User: The target is a GntR family DNA-binding transcriptional regulator from Streptosporangiaceae, possibly a single domain: MRDIADLLRIAVDIPLVVRRHLVVLDGHPAATADSYIPAHLVEGTRIARPEKIPGGVHAALAEILGAPLTRAVETLVARMPTLVETETLQLLPGTPVVELVRTIHAGDRPVEVTAWLFDASRHRFVYDVPMD

The starting design is an 83-residue minibinder: SLLEFEVPPKDEEIQIKDVEIDGKKYDAIITVTEKKDENNKDILVVKIILIDKKTGEETKVGPFPFLGLKPGNVKIIIDIDLN

Predicted complex (target, then binder):
Amino acid sequence: MRDIADLLRIAVDIPLVVRRHLVVLDGHPAATADSYIPAHLVEGTRIARPEKIPGGVHAALAEILGAPLTRAVETLVARMPTLVETETLQLLPGTPVVELVRTIHAGDRPVEVTAWLFDASRHRFVYDVPMD
Amino acid sequence: SLLEFEVPPKDEEIQIKDVEIDGKKYDAIITVTEKKDENNKDILVVKIILIDKKTGEETKVGPFPFLGLKPGNVKIIIDIDLN
Repeated sequence: MRDIADLLRIAVDIPLVVRRHLVVLDGHPAATADSYIPAHLVEGTRIARPEKIPGGVHAALAEILGAPLTRAVETLVARMPTLVETETLQLLPGTPVVELVRTIHAGDRPVEVTAWLFDASRHRFVYDVPMD
Repeated sequence: SLLEFEVPPKDEEIQIKDVEIDGKKYDAIITVTEKKDENNKDILVVKIILIDKKTGEETKVGPFPFLGLKPGNVKIIIDIDLN
């Protein structure tokens, strides 16, 4: 997996805010989602506090930056889970995961990375891709 | 309920007293461990124990792996829902 700091184009010692949430379906974990943001972009905002964010992190980030989020780069990898990931998602033996890493940009600047880990037995990925 | 903590540069336990989750009060013990996974990649593993302040009952939350992070200079916010 690529280094989060590399995706954000920052040095590894730059402070980050990380927001983690667990997706539960029918009482069982189905995915984790982590949002990684350079701390200086969100210092003093609700994103850097232990508060729910109505409308989601991306909308709040665009508001805080005063700029639209205009580009996303996504990498999807199907793989077998690590031992810790198996424990996190309570996976049965032999269950693969999908790692989805999305880097969100405001203009040319990467401003947020979302790292998803999905129980692949419980998710379908559907894209509606415009042609023209 | 959301739990916030900063990851110190040294290995240590973090204690947060009087955390309210789903209407109950807990003390939280947070352990952050830097290690390598089976693919020799650096990971940061967060484990949380919630101790019910009335009964003393312990509930394990996690583990939560974070790939590509090092201790220090990271604030982690985790949404915990115990149902």

How does it sit?

Model: All structures and binding effects here are computed and may be mistaken. The binder's last strand pairs, backbone to backbone, with target Leu16, Val18 and Arg20. Binder Leu2, Glu4 and Ile77 gather around target Pro50, Phe66 lies across the target's sheet, and Pro63 and Pro65 meet the helix bearing target Val84 and Thr88.

User: Is the binder predicted to bind better with p.Phe66Trp + p.Leu67Asn?

Model: No, far worse. Trp66 keeps target Arg20 and reaches Tyr36, but gives up Val18 and Asp34. Asn67 rests against target Met1, which leucine only grazed. The larger ring may fit poorly, though neither swap is tested alone.

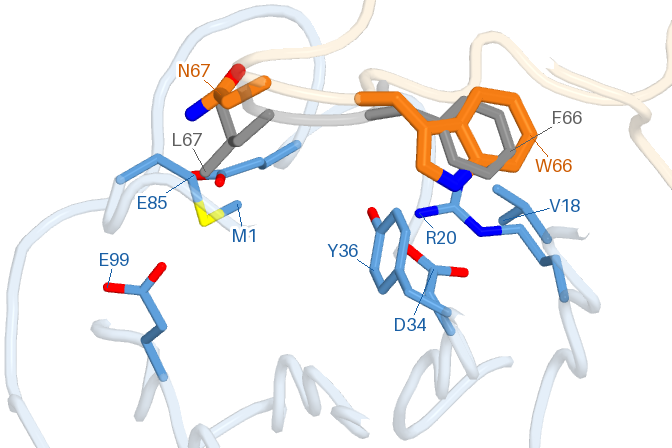
Binder p.Phe66Trp + p.Leu67Asn near target Val18, Arg20 and Tyr36, with old side chains gray, new ones orange and target residues blue. Only one of the repeated predictions is pictured each time, with dashes for its possible hydrogen bonds; the description keeps to bonds found in a majority of the models.

User: p.Glu38Met + p.Ile78Gln + p.Asp79Gln would impair predicted recognition. True?

Model: True, severely, and no reliable bound arrangement emerges. In the reference, the best design so far, Glu38 hydrogen-bonds to target Leu83's backbone, Ile78 contacts target Arg20, and Asp79 pairs with that arginine's backbone. Methionine cannot replicate the side-chain bond, but the cause stays unresolved.

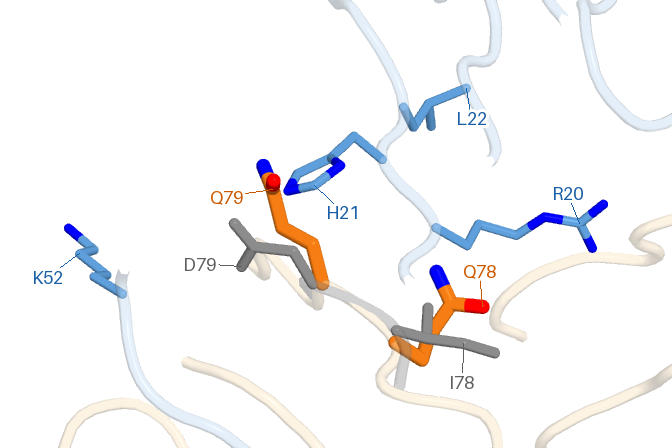
Binder p.Ile78Gln + p.Asp79Gln near target Arg20 and His21.

User: Does p.Glu4Ile + p.Lys41Ile + p.Ile77Leu retain less predicted affinity than the reference?

Model: Yes, less. Ile4 adds target Arg49 and Ile41 meets target Met1, but Leu77 loses target Ala48 and Pro50 while staying paired. Isoleucine's branching may suit that niche better.

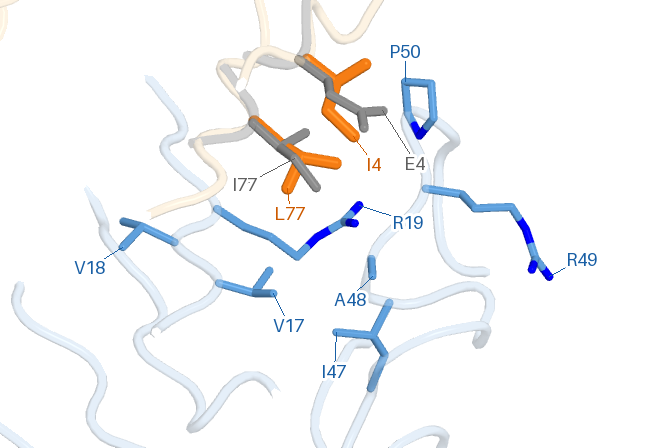
Binder p.Glu4Ile + p.Ile77Leu near target Ala48, Arg49 and Pro50.

User: Is p.Glu4Asn + p.Lys41Leu a predicted improvement in binding?

Model: No, a regression. Asn4 still touches target Pro50, and Leu41 loses lysine's faint contact with target Met1. Binder Ile77 slips off Pro50, perhaps loosening that patch.

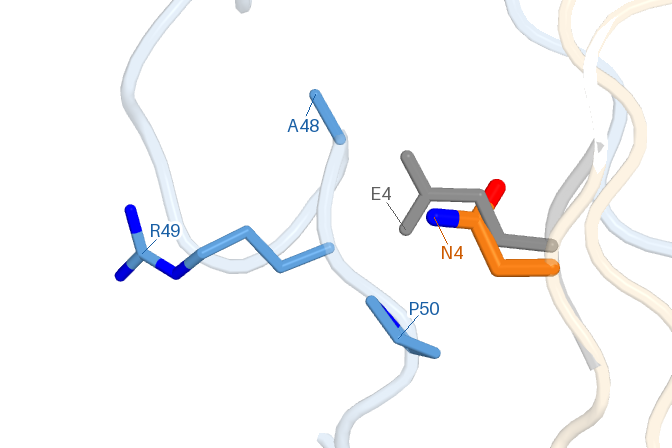
Binder p.Glu4Asn near target Arg49 and Pro50.

User: What is the predicted binding consequence of p.Leu2Phe + p.Leu67Ser?

Model: Improvement, so this variant becomes the reference. Phe2 keeps target Pro50, Glu51 and Lys52 and adds His21, while Ser67, like leucine, only skims the target. The broader aromatic surface plausibly helps, though the swaps are not separated.

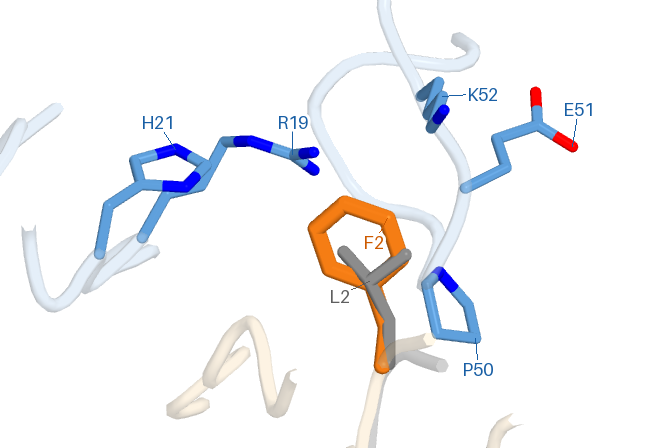
Binder p.Leu2Phe near target His21, Pro50, Glu51 and Lys52.

User: Should binding be better with p.Lys35Ala + p.Phe64Tyr + p.Ile76Val?

Model: No, it is predicted to be worse. Tyr64 keeps target Arg20 and Thr88, and the other positions contribute little contact before or after. Binder Phe2 loses target His21 and binder Glu38 loses target Leu83, suggesting an indirect effect.

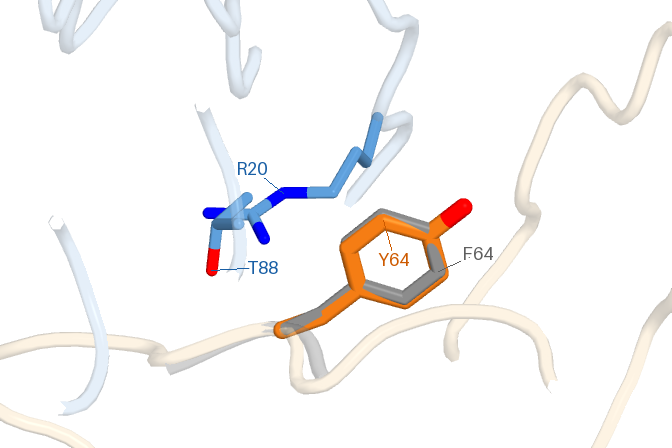
Binder p.Phe64Tyr near target Arg20 and Thr88.

User: p.Glu4Tyr + p.Lys75Phe + p.Ile77Met would weaken modelled recognition. True?

Model: True, it weakens. Tyr4 and Met77 preserve their predecessors' contacts. Phe75 stays paired but cannot make lysine's hydrogen bond to target Ala48's backbone, which is only one possible cause.

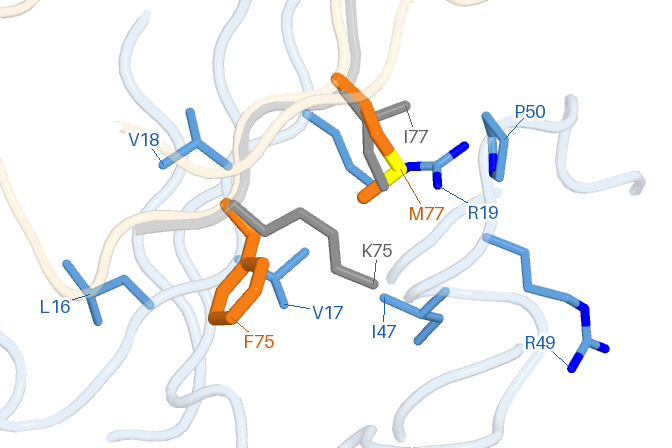
Binder p.Lys75Phe + p.Ile77Met near target Val18, Arg19 and Pro50.

User: Is p.Glu38Gln + p.Ile77Ala expected to hold less affinity than the reference?

Model: Yes, much less, with no trustworthy placement on the target. Alanine is probably too small to fill Ile77's space between target Arg19 and Pro50, although removing Glu38's charge may also matter.

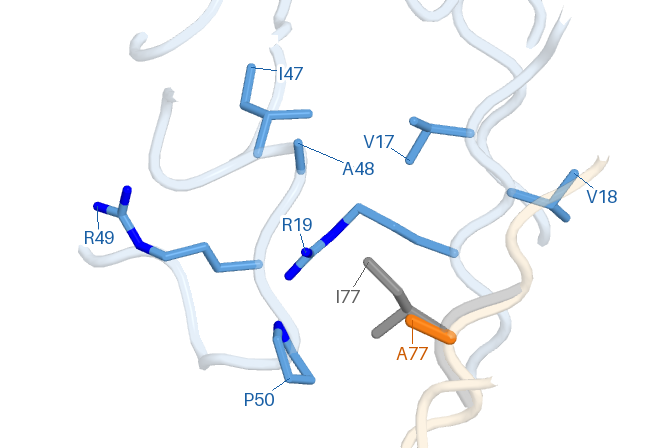
Binder p.Ile77Ala near target Arg19, Ala48 and Pro50.

User: Does p.Ser67Leu + p.Lys75Phe + p.Ile78Asp improve predicted binding?

Model: No, it is a large regression, and the binder's position becomes uncertain. Leu67 and Phe75 each appear in earlier docked designs, casting suspicion on Asp78. Aspartate favors strands poorly and removes hydrophobic bulk beside target Arg20.

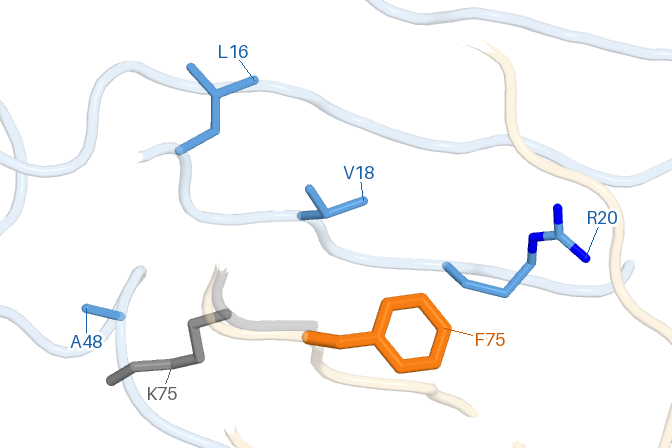
Binder p.Lys75Phe near target Leu16, Val18 and Ala48.

User: How would you sum up the predicted binding effect of p.Ile43Tyr + p.Phe66Glu + p.Lys75Trp?

Model: Decline, a steep one, without a dependable complex to inspect. Glu66 puts a charge where a ring covered target Val18, plausibly a costly exchange. The bulky replacements for Ile43, near target Val84, and Lys75 could also contribute.

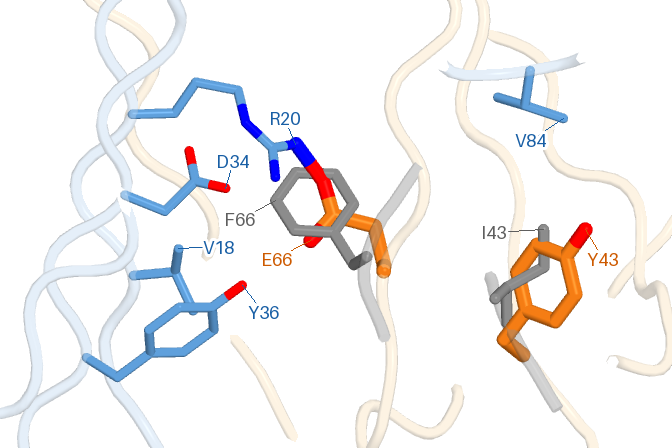
Binder p.Ile43Tyr + p.Phe66Glu near target Val18, Arg20 and Val84.

User: Does the binder bind better in the predictions with p.Val74Lys + p.Lys75Arg?

Model: No, about the same, so the reference stays. Lys74 leans on target Leu16, which valine only brushed. Arg75 keeps lysine's bonds and adds a salt bridge to target Glu43. Exposed salt bridges often bring little, because water competes for the charges.

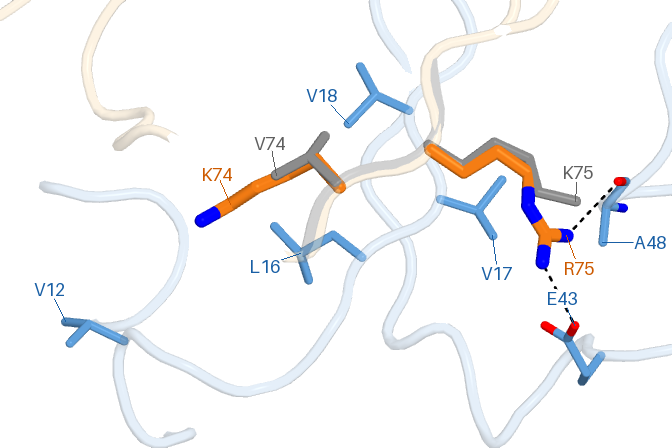
Binder p.Val74Lys + p.Lys75Arg near target Leu16, Glu43 and Ala48.

User: p.Ser67Leu + p.Ile77Ser would impair computed recognition. True?

Model: True, greatly. Leu67 remains peripheral. Ser77 keeps the backbone pairing but loses all of isoleucine's packing against target Arg19, Ala48, Arg49 and Pro50, suggesting that pairing alone is insufficient here.

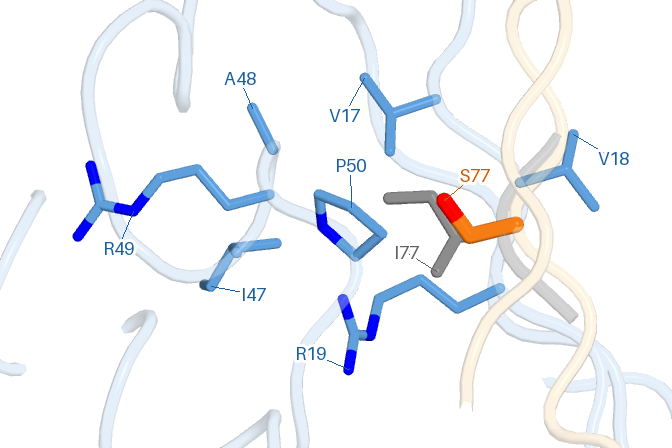
Binder p.Ile77Ser near target Arg19, Ala48, Arg49 and Pro50.

User: Does p.Pro63Ala + p.Phe64Asn + p.Pro65Ser retain less modelled affinity than the reference?

Model: Yes, far less. Ala63 lets go of target Val84, Glu87 and Thr88, and Asn64 only grazes Arg20 and Thr88, which phenylalanine rested on. Ser65 keeps proline's contacts. The segment probably loses both rigidity and nonpolar surface.

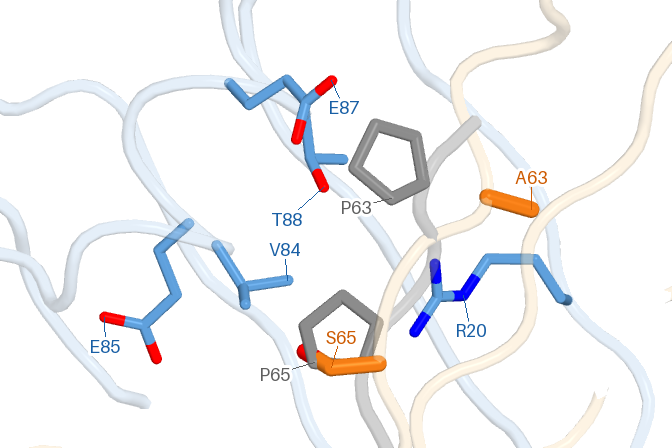
Binder p.Pro63Ala + p.Pro65Ser near target Arg20, Val84 and Thr88.

User: Is p.Leu3Ile + p.Glu4Met + p.Asn73Pro an improvement in expected binding?

Model: Yes, an improvement, and the new reference. Position 3 stays off the target, and Met4 remains on target Pro50. Pro73 trades a hydrogen bond to target Asp13 for packing against it, while binder Gly68 gains a backbone bond with target Ile4. Proline may steady this loop. Binder Lys75 loses its bond to target Ala48, so that bond seems dispensable.

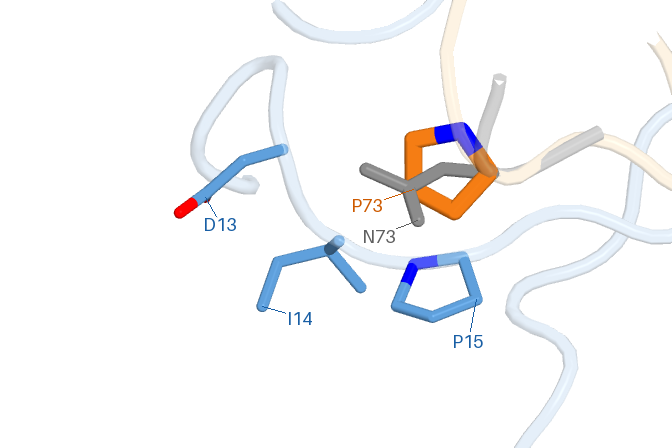
Binder p.Asn73Pro near target Asp13, Ile14 and Pro15.

User: Briefly, what is the predicted binding consequence of p.Met4Val + p.Gly68Pro + p.Pro73Asn?

Model: Decline, a large one. Val4 still touches target Pro50. Pro68, lacking an amide hydrogen, loses glycine's bond with target Ile4, and neighboring Leu69 leaves target Tyr36. Asn73 regains the bond to target Asp13 but sheds proline's packing. Either loop swap could be responsible.

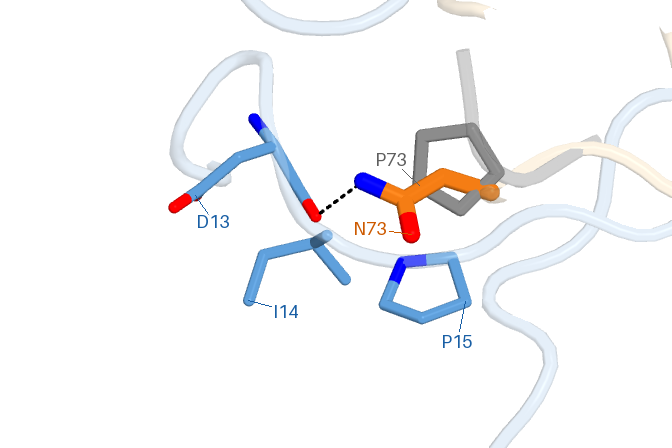
Binder p.Pro73Asn near target Asp13, Ile14 and Pro15.

User: Is binding predicted to be better with p.Phe2Met + p.Ser67Thr + p.Gly68Ala?

Model: No, worse. Met2 keeps phenylalanine's contacts and adds target Arg19, but Thr67 leaves target Met1, and Ala68 touches target Ile4 without the backbone bond. This loop may need glycine's conformational freedom.

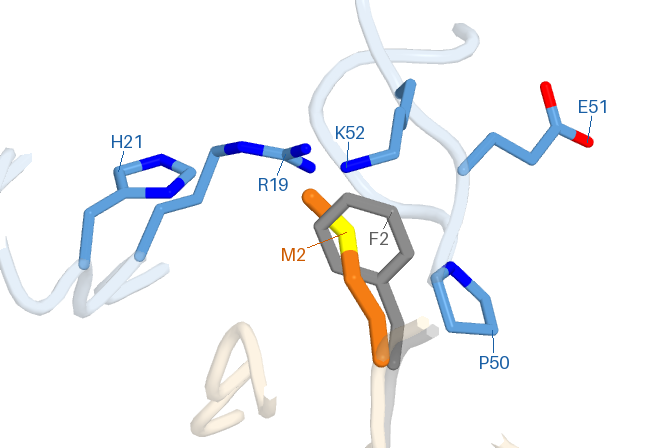
Binder p.Phe2Met near target Arg19, Pro50 and Lys52.

User: p.Glu6Asp + p.Pro8Gly + p.Asp81Asn would impair predicted recognition. True?

Model: Not true; it improves, and this variant becomes the reference. None of these positions holds a steady target contact before or after. Binder Lys75 newly meets target Val17, but the contacts do not really explain the gain.

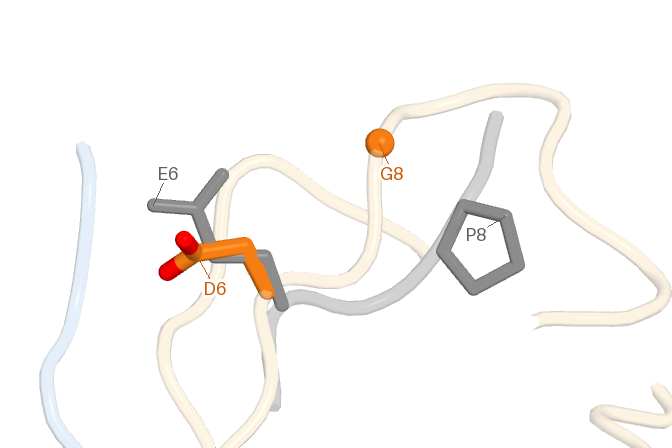
Binder p.Glu6Asp + p.Pro8Gly, with no target residue close enough to draw.

User: Which design is best overall?

Model: That last variant, with a confidently modelled interface and far better predicted binding than the start. It carries p.Leu2Phe + p.Leu3Ile + p.Glu4Met + p.Glu6Asp + p.Pro8Gly + p.Leu67Ser + p.Asn73Pro + p.Asp81Asn.

Its sequence is: SFIMFDVGPKDEEIQIKDVEIDGKKYDAIITVTEKKDENNKDILVVKIILIDKKTGEETKVGPFPFSGLKPGPVKIIIDINLN

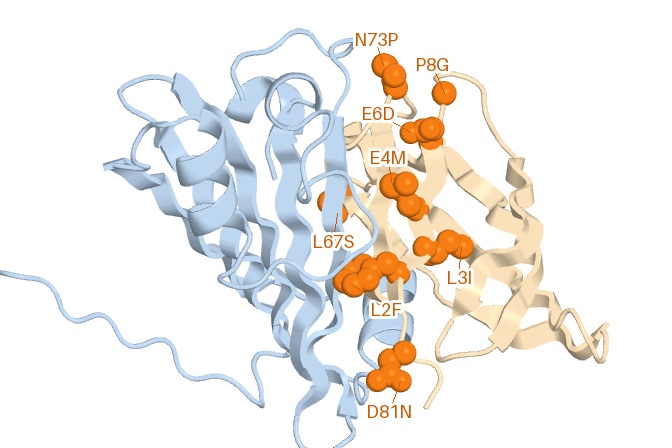
The final complex, with the target pale blue, the binder pale orange and side chains that differ from the start as orange spheres.

User: What does this target want from a binder?

Model: The predictions favor a strand paired with target Leu16 to Arg20 and surrounded by well-fitted nonpolar side chains. On the binder, that means isoleucine at 77 and 78, with Phe2 and Met4 around target Pro50. Phe66 covers target Val18 and Arg20, and Pro63 and Pro65 rest on the target helix. Gly68 and Pro73 suit the loop leading into the paired strand, and lysine or arginine suits 75.

Because swaps come in groups, individual assignments remain inferences. The predictions argue against small side chains at 77, polar ones at 78, tryptophan or glutamate at 66, stripping the rings from 63 to 65, and replacing Gly68.